The binder covers a patch formed by two helices and their adjoining loops on a heavy-metal-associated domain-containing protein from Chryseosolibacter. This surface mixes basic side chains with small polar and nonpolar ones.

Target sequence: MQTLKQTYLVEGMTCAGCERTVQKVIANIEGVASSRVDLASATVFVEYDPSKVNIENIRAAVNKVGYKFVGERPSGGQREGSDEAV

The binder is an antibody Fv, numbered sequentially along each chain. Starting design: VH: EVQLVESGGGVVQPGRSLRLSCAASGFTFSDYAMHWVRQAPGKGPEWVAVIQANTDTKHSADSVKGRFTISRDNSFNTLYLQMNSLGPEDTAVYYCARNQGDGGYSGAGGAIHFWGQGTLVTVSS VL: QSVLTQPPSVSGAPGQRVTISCTGSSSKSLDLFDVHWYQQLPGRAPKLLIFDNDERPSGVPDRFSGSKSGTSASLAITGLQTEDEAYYYCQSLDDSTYDSVFGGGTKVTVL

Co-folded model of the target and the binder:
């Protein structure tokens, strides 16, 4: 099994119930191995099988329960050189 | 003391629109997600919609999607439900309700701690 | 579909224990998501009784308790009193639509 580890920005998570809901809806996606919300940074860490799950599946799940999925964290301390055109 | 007072219910013909209001007091309205829940005569509650505290993020039940819109005005501590294309299946008591817990987000799956006394909407044929 | 199933009625004598089950019609909803319980007296709005499976709001007596195991949730009322005669509803998320859903309700009758 091949997994991808990604951290995504999710706006609107301000409480423990928000954390639990976002973590559980992402974990419900077939192919997700784990999810963990960090309220302080407004992020969710997701480990998943990219042959079964893509970013749009994760976005759809988060949006359905009332939170705004923004996408990948733009400044992950890594000089990726790709879409950091902020 | 938390108080939620619904208004705007009444009798309407099928196909018409109606807007419900809910006046909130006794808590910091802008800190809480708010719900509409309805209950048809002789039936259990049916969740209708939620709106989050600080982003106006909202979600509606599939049964009303595209027809009903939840909104809020935090300056006036008021929750709204715009109901379009009403049919007989929309006949119910409509409750304004406040989410459990501080800080506002728990989406549709959150517990609903405080309920108003409801306003009756009747869609007569 | 993702209707939460409750028995339509349960009964008990004063002082006895009754339990009310809540099961999801889909395979995962109660396994994944928290369950909340409401009491509704005739002519009144529902009242939150138990949240997050087993927590009681302030003012709810400790003779009301909740639990969840696997795909099923349970509300227990011990020391049954005549004022407990009411309808009881469970609530959780639908695991396909992520809508909030209520069970069909259970009438508790005190004999």
């Amino acid at each position: 099994m091949q997994t991808l580890k990604q951290t995504y920005l999710v706006e609107g998570m301000t409480c423990a119930g928000c954390e639990r809901t976002v973590q559980k809806v992402i974990a419900n996606i077939e192919g997700v191995a784990s999810s963990r919300v960090d309220l302080a940074s407004a992020t969710v860490f997701v480990e998943y099988d990219p042959s079964k799950v893509n970013i749009e599946n994760i976005r759809a799940a988060v949006n359905k329960v009332g939170y705004k999925f923004v996408g990948e964290r733009p400044s992950g301390g890594q000089r990726e050189g790709s879409d950091e055109a902020v | 003391e938390v108080q939620l007072v619904e208004s705007g219910g009444g009798v309407v013909q099928p196909g018409r629109s109606l807007r419900l209001s809910c006046a909130a007091s006794g808590f910091t309205f802008s800190d809480y997600a708010m719900h509409w829940v309805r209950q048809a005569p002789g039936k259990g509650p049916e969740w209708v919609a939620v709106i989050q505290a600080n982003t106006d993020t909202k979600h509606s039940a599939d049964s009303v999607k595209g027809r009903f819109t939840i909104s809020r005005d935090n300056s006036f501590n008021t929750l709204y439900l715009q109901m379009n294309s009403l049919g007989p299946e929309d006949t119910a008591v409509y409750y304004c309700a406040r989410n459990q817990g501080d800080g506002g987000y728990s989406g549709a799956g959150g517990a609903i701690h405080f309920w108003g006394q409801g306003t009756l909407v009747t869609v007569s044929s | 579909q993702s209707v939460l199933t409750q028995p339509p009625s349960v009964s008990g004598a004063p002082g006895q224990r009754v339990t009310i089950s809540c099961t999801g019609s889909s395979s995962k909803s109660l396994d994944l998501f928290d369950v909340h319980w409401y009491q509704q007296l005739p002519g009144r709005a529902p009242k939150l009784l138990i949240f997050d499976n087993d927590e009681r709001p302030s003012g709810v007596p400790d003779r009301f308790s909740g639990s969840k195991s696997g795909t099923s949730a349970s509300l227990a009322i011990t020391g049954l009193q005549t004022e407990d005669e009411a309808y009881y509803y469970c609530q959780s998320l639908d695991d396909s639509t992520y809508d909030s859903v209520f069970g069909g309700g259970t009438k508790v009758t005190v004999l």

All structures and outcomes here are computed rather than measured, with each effect inferred by comparing predicted interfaces. Every candidate is built on, and judged against, the best design so far, called the current lead.

At the start, heavy CDR-H3 lies against target G12, T14 and Y67, while heavy CDR-H2 reaches target G66. The light chain meets target K24, V25, N28, K64 and V65, and light D34 and D52 form salt bridges with target R20.

The first candidate combines heavy G103→H with light Y98→K and ranks lower. Originally, heavy G103 in CDR-H3 hydrogen-bonds through its backbone to target T14, and light Y98 in CDR-L3 rests on target V25, K64 and V65. The candidate cannot be placed reliably on the target. Crowding the heavy loop or putting a positive charge near target K64 could be responsible.

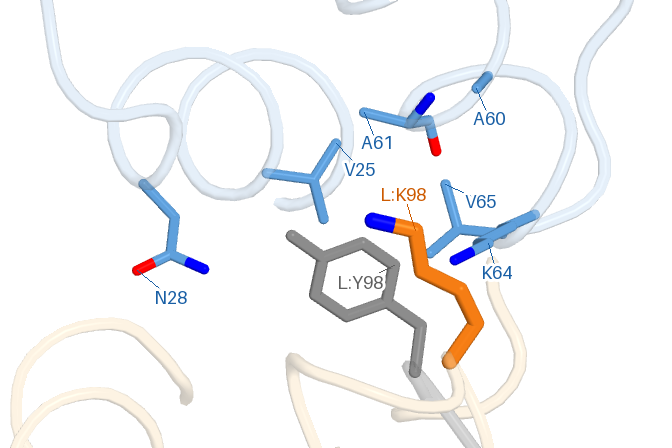
Light Y98→K, laid onto the earlier pose near target V25, K64 and V65, with the old side chain gray, the new one orange and target residues blue. The close-ups each come from a single predicted structure, whose polar contacts are dashed; the text counts only contacts that most of the models share.

Light N53→D, in CDR-L2, is computed to be favorable and enters the current lead. Neither residue makes a lasting contact with the target, so contacts do not explain the gain. Extra negative charge may suit this basic surface from a distance.

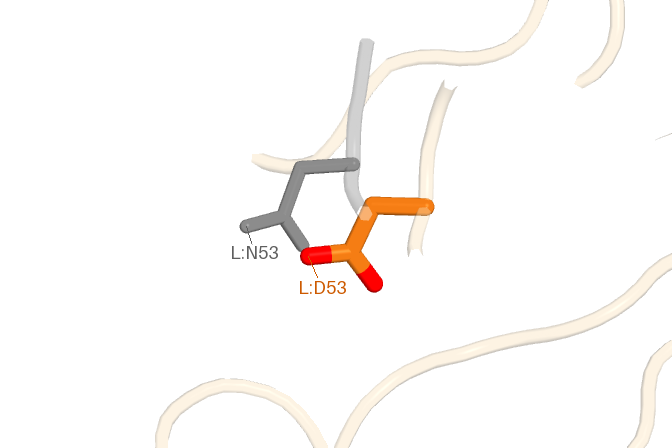
Light N53→D, with no target residue close enough to be drawn.

With heavy T55→I in CDR-H2, the ranking is essentially unchanged. Threonine leans against target K68, while isoleucine finds no consistent partner. That contact appears dispensable, and the current lead keeps threonine.

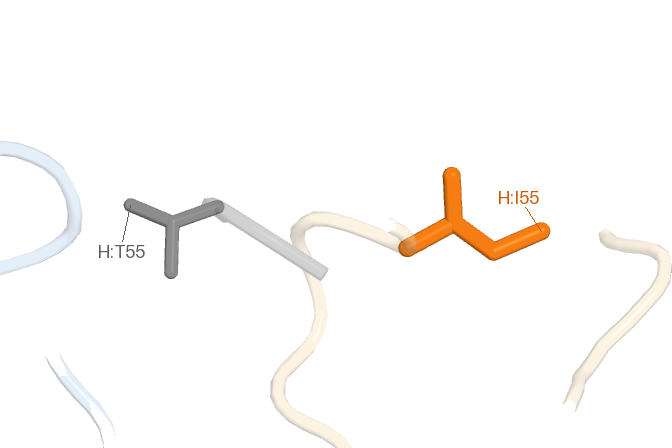
Heavy T55→I, with the old binder laid onto the new pose and no target residue near enough to show.

Heavy G104→S together with light L32→Y underperforms in silico. In the current lead, heavy G104 grazes target C15, G17 and C18. Light L32, in CDR-L1, sits against target K24 and N28 and makes a backbone hydrogen bond to that lysine. Both replacements add bulk where room may be limited, but the candidate has no dependable pose from which to tell which one matters.

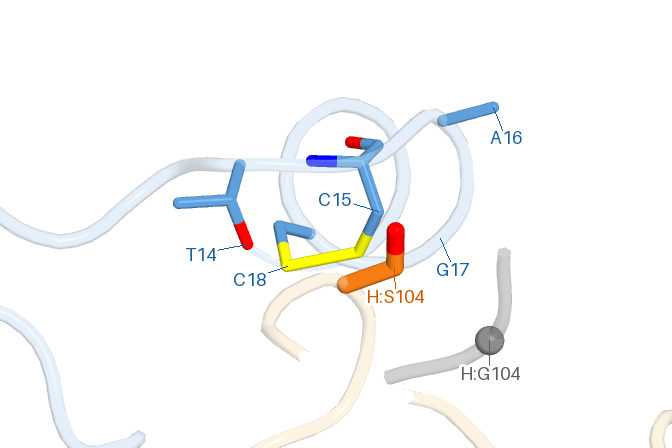
Heavy G104→S, laid onto the earlier pose beside target C15, G17 and C18.

Pairing heavy T55→N with light T97→S is predicted to impair binding. Heavy N55 gives up the contact with target K68, and light S97 in CDR-L3 just brushes target K64, where threonine has no regular contact. Isoleucine loses the same target K68 contact without penalty, so that loss alone is an unlikely explanation, and the cause remains open.

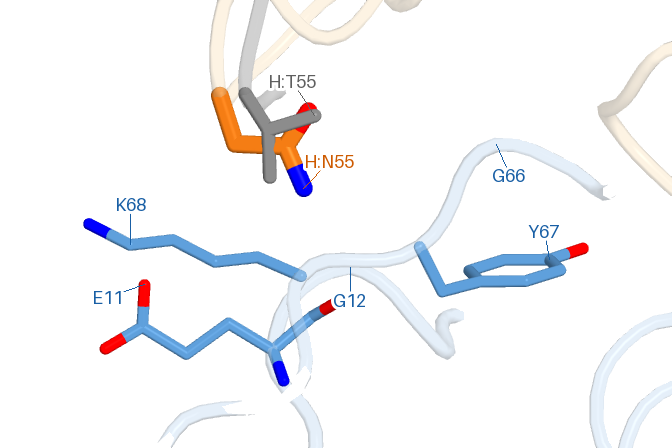
Heavy T55→N, shown with target G66, Y67 and K68.

The candidate carrying heavy Q52→F and light T97→N ranks higher, and both changes pass into the current lead. In CDR-H2, a glutamine hydrogen bond to the backbone of target G66 gives way to a phenyl ring lying over target V65 and G66. Glycine's lack of a side chain plausibly lets a flat ring come close. Light N97 only skims target K64.

The binder also shifts. Heavy A108 gains a backbone hydrogen bond and side-chain contact with target V65, and light Y98 gains a hydrogen bond to target N28. Heavy G103 loses its bond to target G17, and heavy Y105 its contacts with target T21 and V65. The gain belongs to the pair of changes.

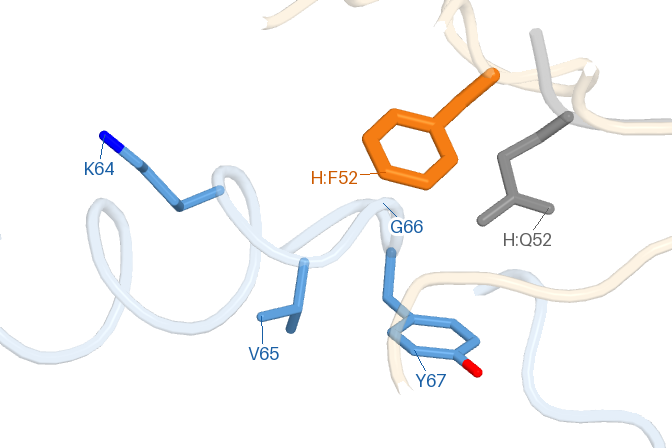
Heavy Q52→F, shown with target K64, V65, G66 and Y67.

Heavy Y105→I is computed to be unfavorable. This CDR-H3 tyrosine covers target G12 and makes a backbone hydrogen bond to target T14, whereas isoleucine keeps only a glancing contact with that threonine. A shorter, branched side chain probably cannot span the same surface or hold the loop in the same way.

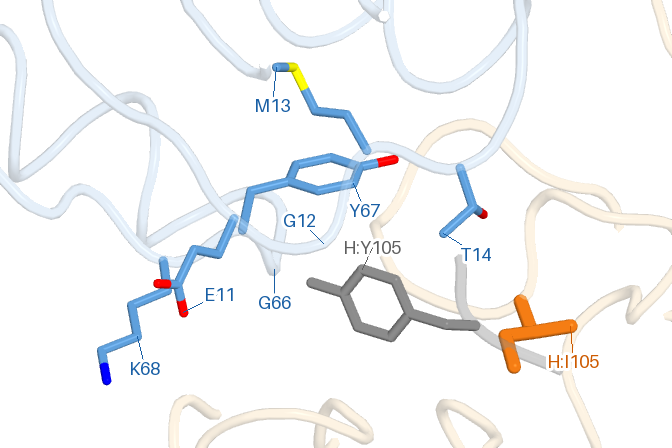
Heavy Y105→I, shown with target G12, T14 and Y67.

Changing heavy G101→N and heavy G107→D, both in CDR-H3, leaves the ranking about level, and neither is kept. Heavy position 101 stays clear of the target. At heavy 107, a backbone hydrogen bond to target Y67 is replaced by hydrogen bonds and close contact with both target T21 and Y67. The pose moves, bringing light Y98 onto target A61 but breaking the salt bridge from light D34 to target R20. These gains and losses may cancel.

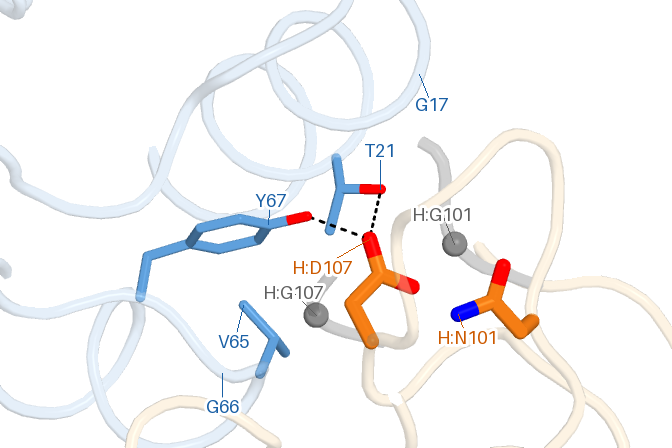
Heavy G107→D and G101→N, shown with target G17, T21 and Y67.

Light Y98→R is predicted to impair binding severely. The tyrosine lies on target V25 and V65 and hydrogen-bonds to target N28, but with arginine no credible pose emerges. This single change shows that the position matters. An aromatic ring with a polar tip likely suits two valines beside an asparagine, while a cation near target K64 does not, which also fits the earlier lysine candidate.

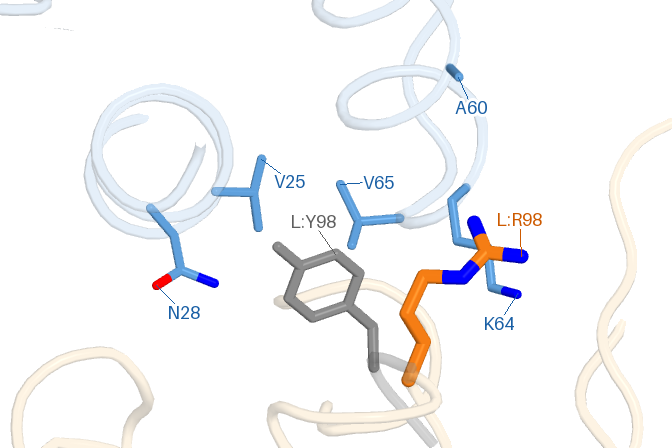
Light Y98→R, laid onto the earlier pose among target V25, N28, K64 and V65.

Heavy G107→D, this time with heavy A108→T, outperforms the current lead in silico and replaces it. Heavy position 107 trades its backbone bond to target Y67 for a faint contact with target G17 and R20, and heavy 108 lets go of target V65. As the binder resettles, heavy F52 reaches target K64, heavy T57 meets target N63, and the heavy Y105 backbone bonds to target T21. The salt bridge between light D34 and target R20 is lost. The benefit may come from the new seating, and it cannot be assigned to either change alone.

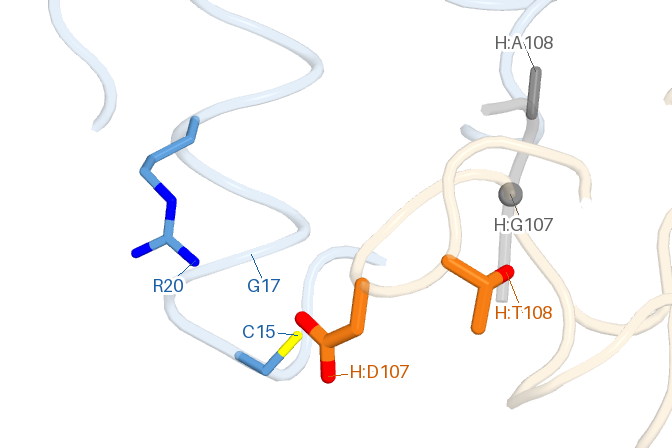
Heavy G107→D and A108→T near target C15, G17 and R20, with the old binder laid onto the new pose.

Heavy F52→S ranks far lower. Phenylalanine spans target K64, V65 and G66, while serine holds none of them. The pose shifts: heavy T57 moves from target N63 to G66, heavy S106 and T108 find backbone partners in target G66 and V65, and heavy Y105 loses its bonds to target T21 and V65. The ring appears to anchor the arrangement in a way the new hydrogen bonds cannot replace.

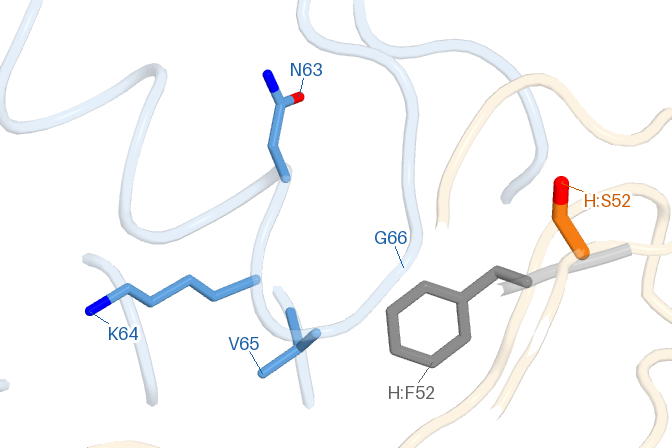
Heavy F52→S, shown with target N63, K64, V65 and G66.

Heavy T57→A, in CDR-H2, is computed to be roughly neutral and is not retained. Threonine rests against target N63, which alanine scarcely reaches, suggesting that this contact contributes little.

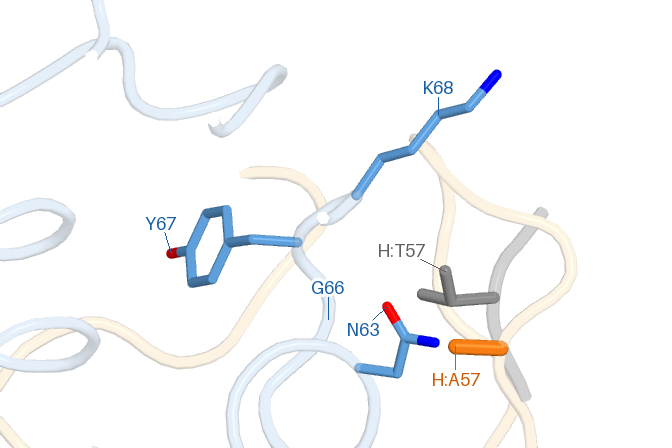
Heavy T57→A, shown with target N63, G66, Y67 and K68.

The combination of heavy T57→L and light D31→A is predicted to improve binding and becomes the current lead. Leucine keeps the contact with target N63 and extends across target G66, Y67 and K68. Light position 31, in CDR-L1, has no persistent contact before or after. The wider nonpolar coverage is the more evident explanation, though the light change may also contribute.

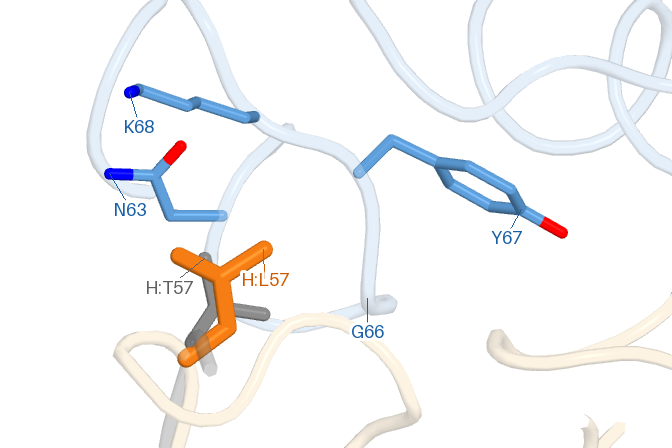
Heavy T57→L, shown with target N63, G66, Y67 and K68.

Heavy G104→Y underperforms in silico. The glycine now passes lightly by target V65, G66 and Y67, whereas tyrosine ends up at the fringe of target G12 and T14. Neighboring heavy Y105 loses its backbone bond to target Y67. The loop may need glycine's small size or flexibility here, consistent with the earlier serine candidate.

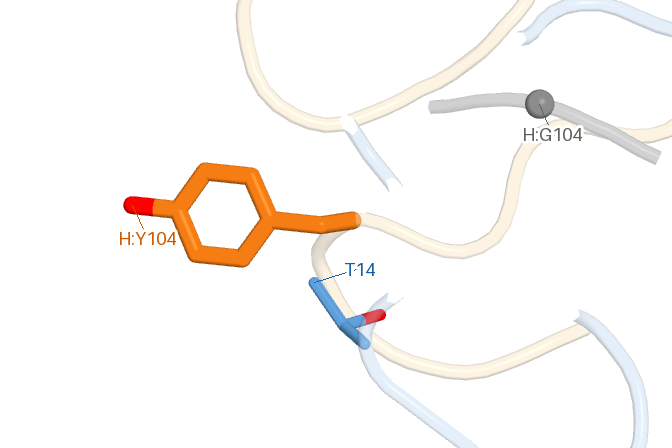
Heavy G104→Y near target T14, with the old binder laid onto the new pose.

A candidate with heavy L57→R and heavy S106→G ranks lower. Of leucine's partners, arginine retains only target N63, and it brings positive charge toward target K68. In CDR-H3, heavy G106 preserves the backbone bond to target T21 and adds one to target Y67, which heavy D102 also engages. Heavy Y105, however, loses its bonds to both. Reduced coverage and a looser loop are each plausible causes.

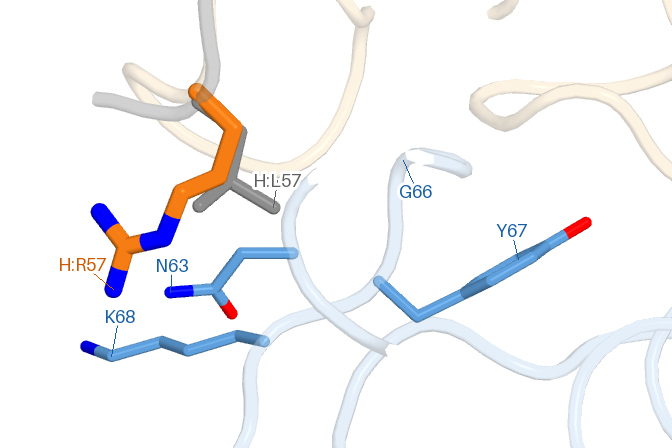
Heavy L57→R, shown with target N63, G66, Y67 and K68.

Heavy G103→I with heavy D107→N is computed to be strongly unfavorable. In the current lead, heavy D107 sits against target G17 and R20, forms a salt bridge with that arginine, and makes backbone hydrogen bonds to target T21 and K24. Asparagine merely grazes target V65 and Y67, and isoleucine loses glycine's slight contact with target G66. The binder shifts, gaining a hydrogen bond from light K28 to target N28 while heavy Y105 releases target T21 and V65. Losing the charge or stiffening the loop could each cause this.

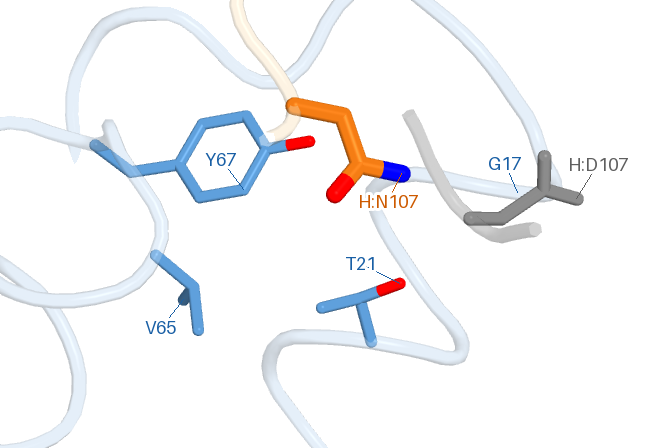
Heavy D107→N near target G17, T21, V65 and Y67, with the old binder laid onto the new pose.

The best design overall carries heavy Q52→F, T57→L, G107→D and A108→T with light D31→A, N53→D and T97→N. It ranks far higher than the start, and its interface is predicted with confidence.

Final design: VH: EVQLVESGGGVVQPGRSLRLSCAASGFTFSDYAMHWVRQAPGKGPEWVAVIFANTDLKHSADSVKGRFTISRDNSFNTLYLQMNSLGPEDTAVYYCARNQGDGGYSDTGGAIHFWGQGTLVTVSS VL: QSVLTQPPSVSGAPGQRVTISCTGSSSKSLALFDVHWYQQLPGRAPKLLIFDDDERPSGVPDRFSGSKSGTSASLAITGLQTEDEAYYYCQSLDDSNYDSVFGGGTKVTVL

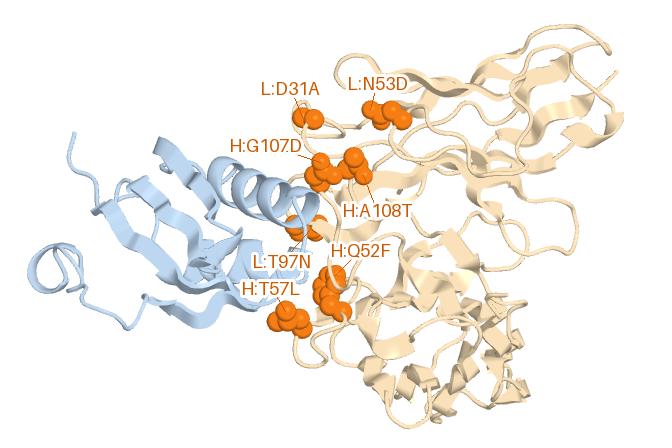
The whole final complex, with the target pale blue, the binder pale orange and side chains that differ from the start as orange spheres.

On this target, the predictions favor aromatic and nonpolar coverage of V25 and the stretch from N63 to K68. The clearest anchors are heavy F52, over target K64, V65 and G66, and light Y98, which covers target V25, A61, K64 and V65 while hydrogen-bonding to target N28. Leucine at heavy 57 extends that coverage, and light L32 and F33 lie along target K24.

In CDR-H3, they favor tyrosine at heavy 105, with backbone bonds to target T21, V65 and Y67, and glycine at heavy 104. Aspartate at heavy 107 facing target R20 and glycine at heavy 103 also appear suitable, although both are tested only in paired changes. Aspartate at light 53 helps without a direct contact.

The changes to avoid, by these predictions, are replacing the aromatic anchors with small or charged residues, adding bulk to the glycines at heavy 103 and 104, and placing positive charge near target K64 or K68. Extra hydrogen bonds are no assurance of a higher rank when the anchoring contacts are lost.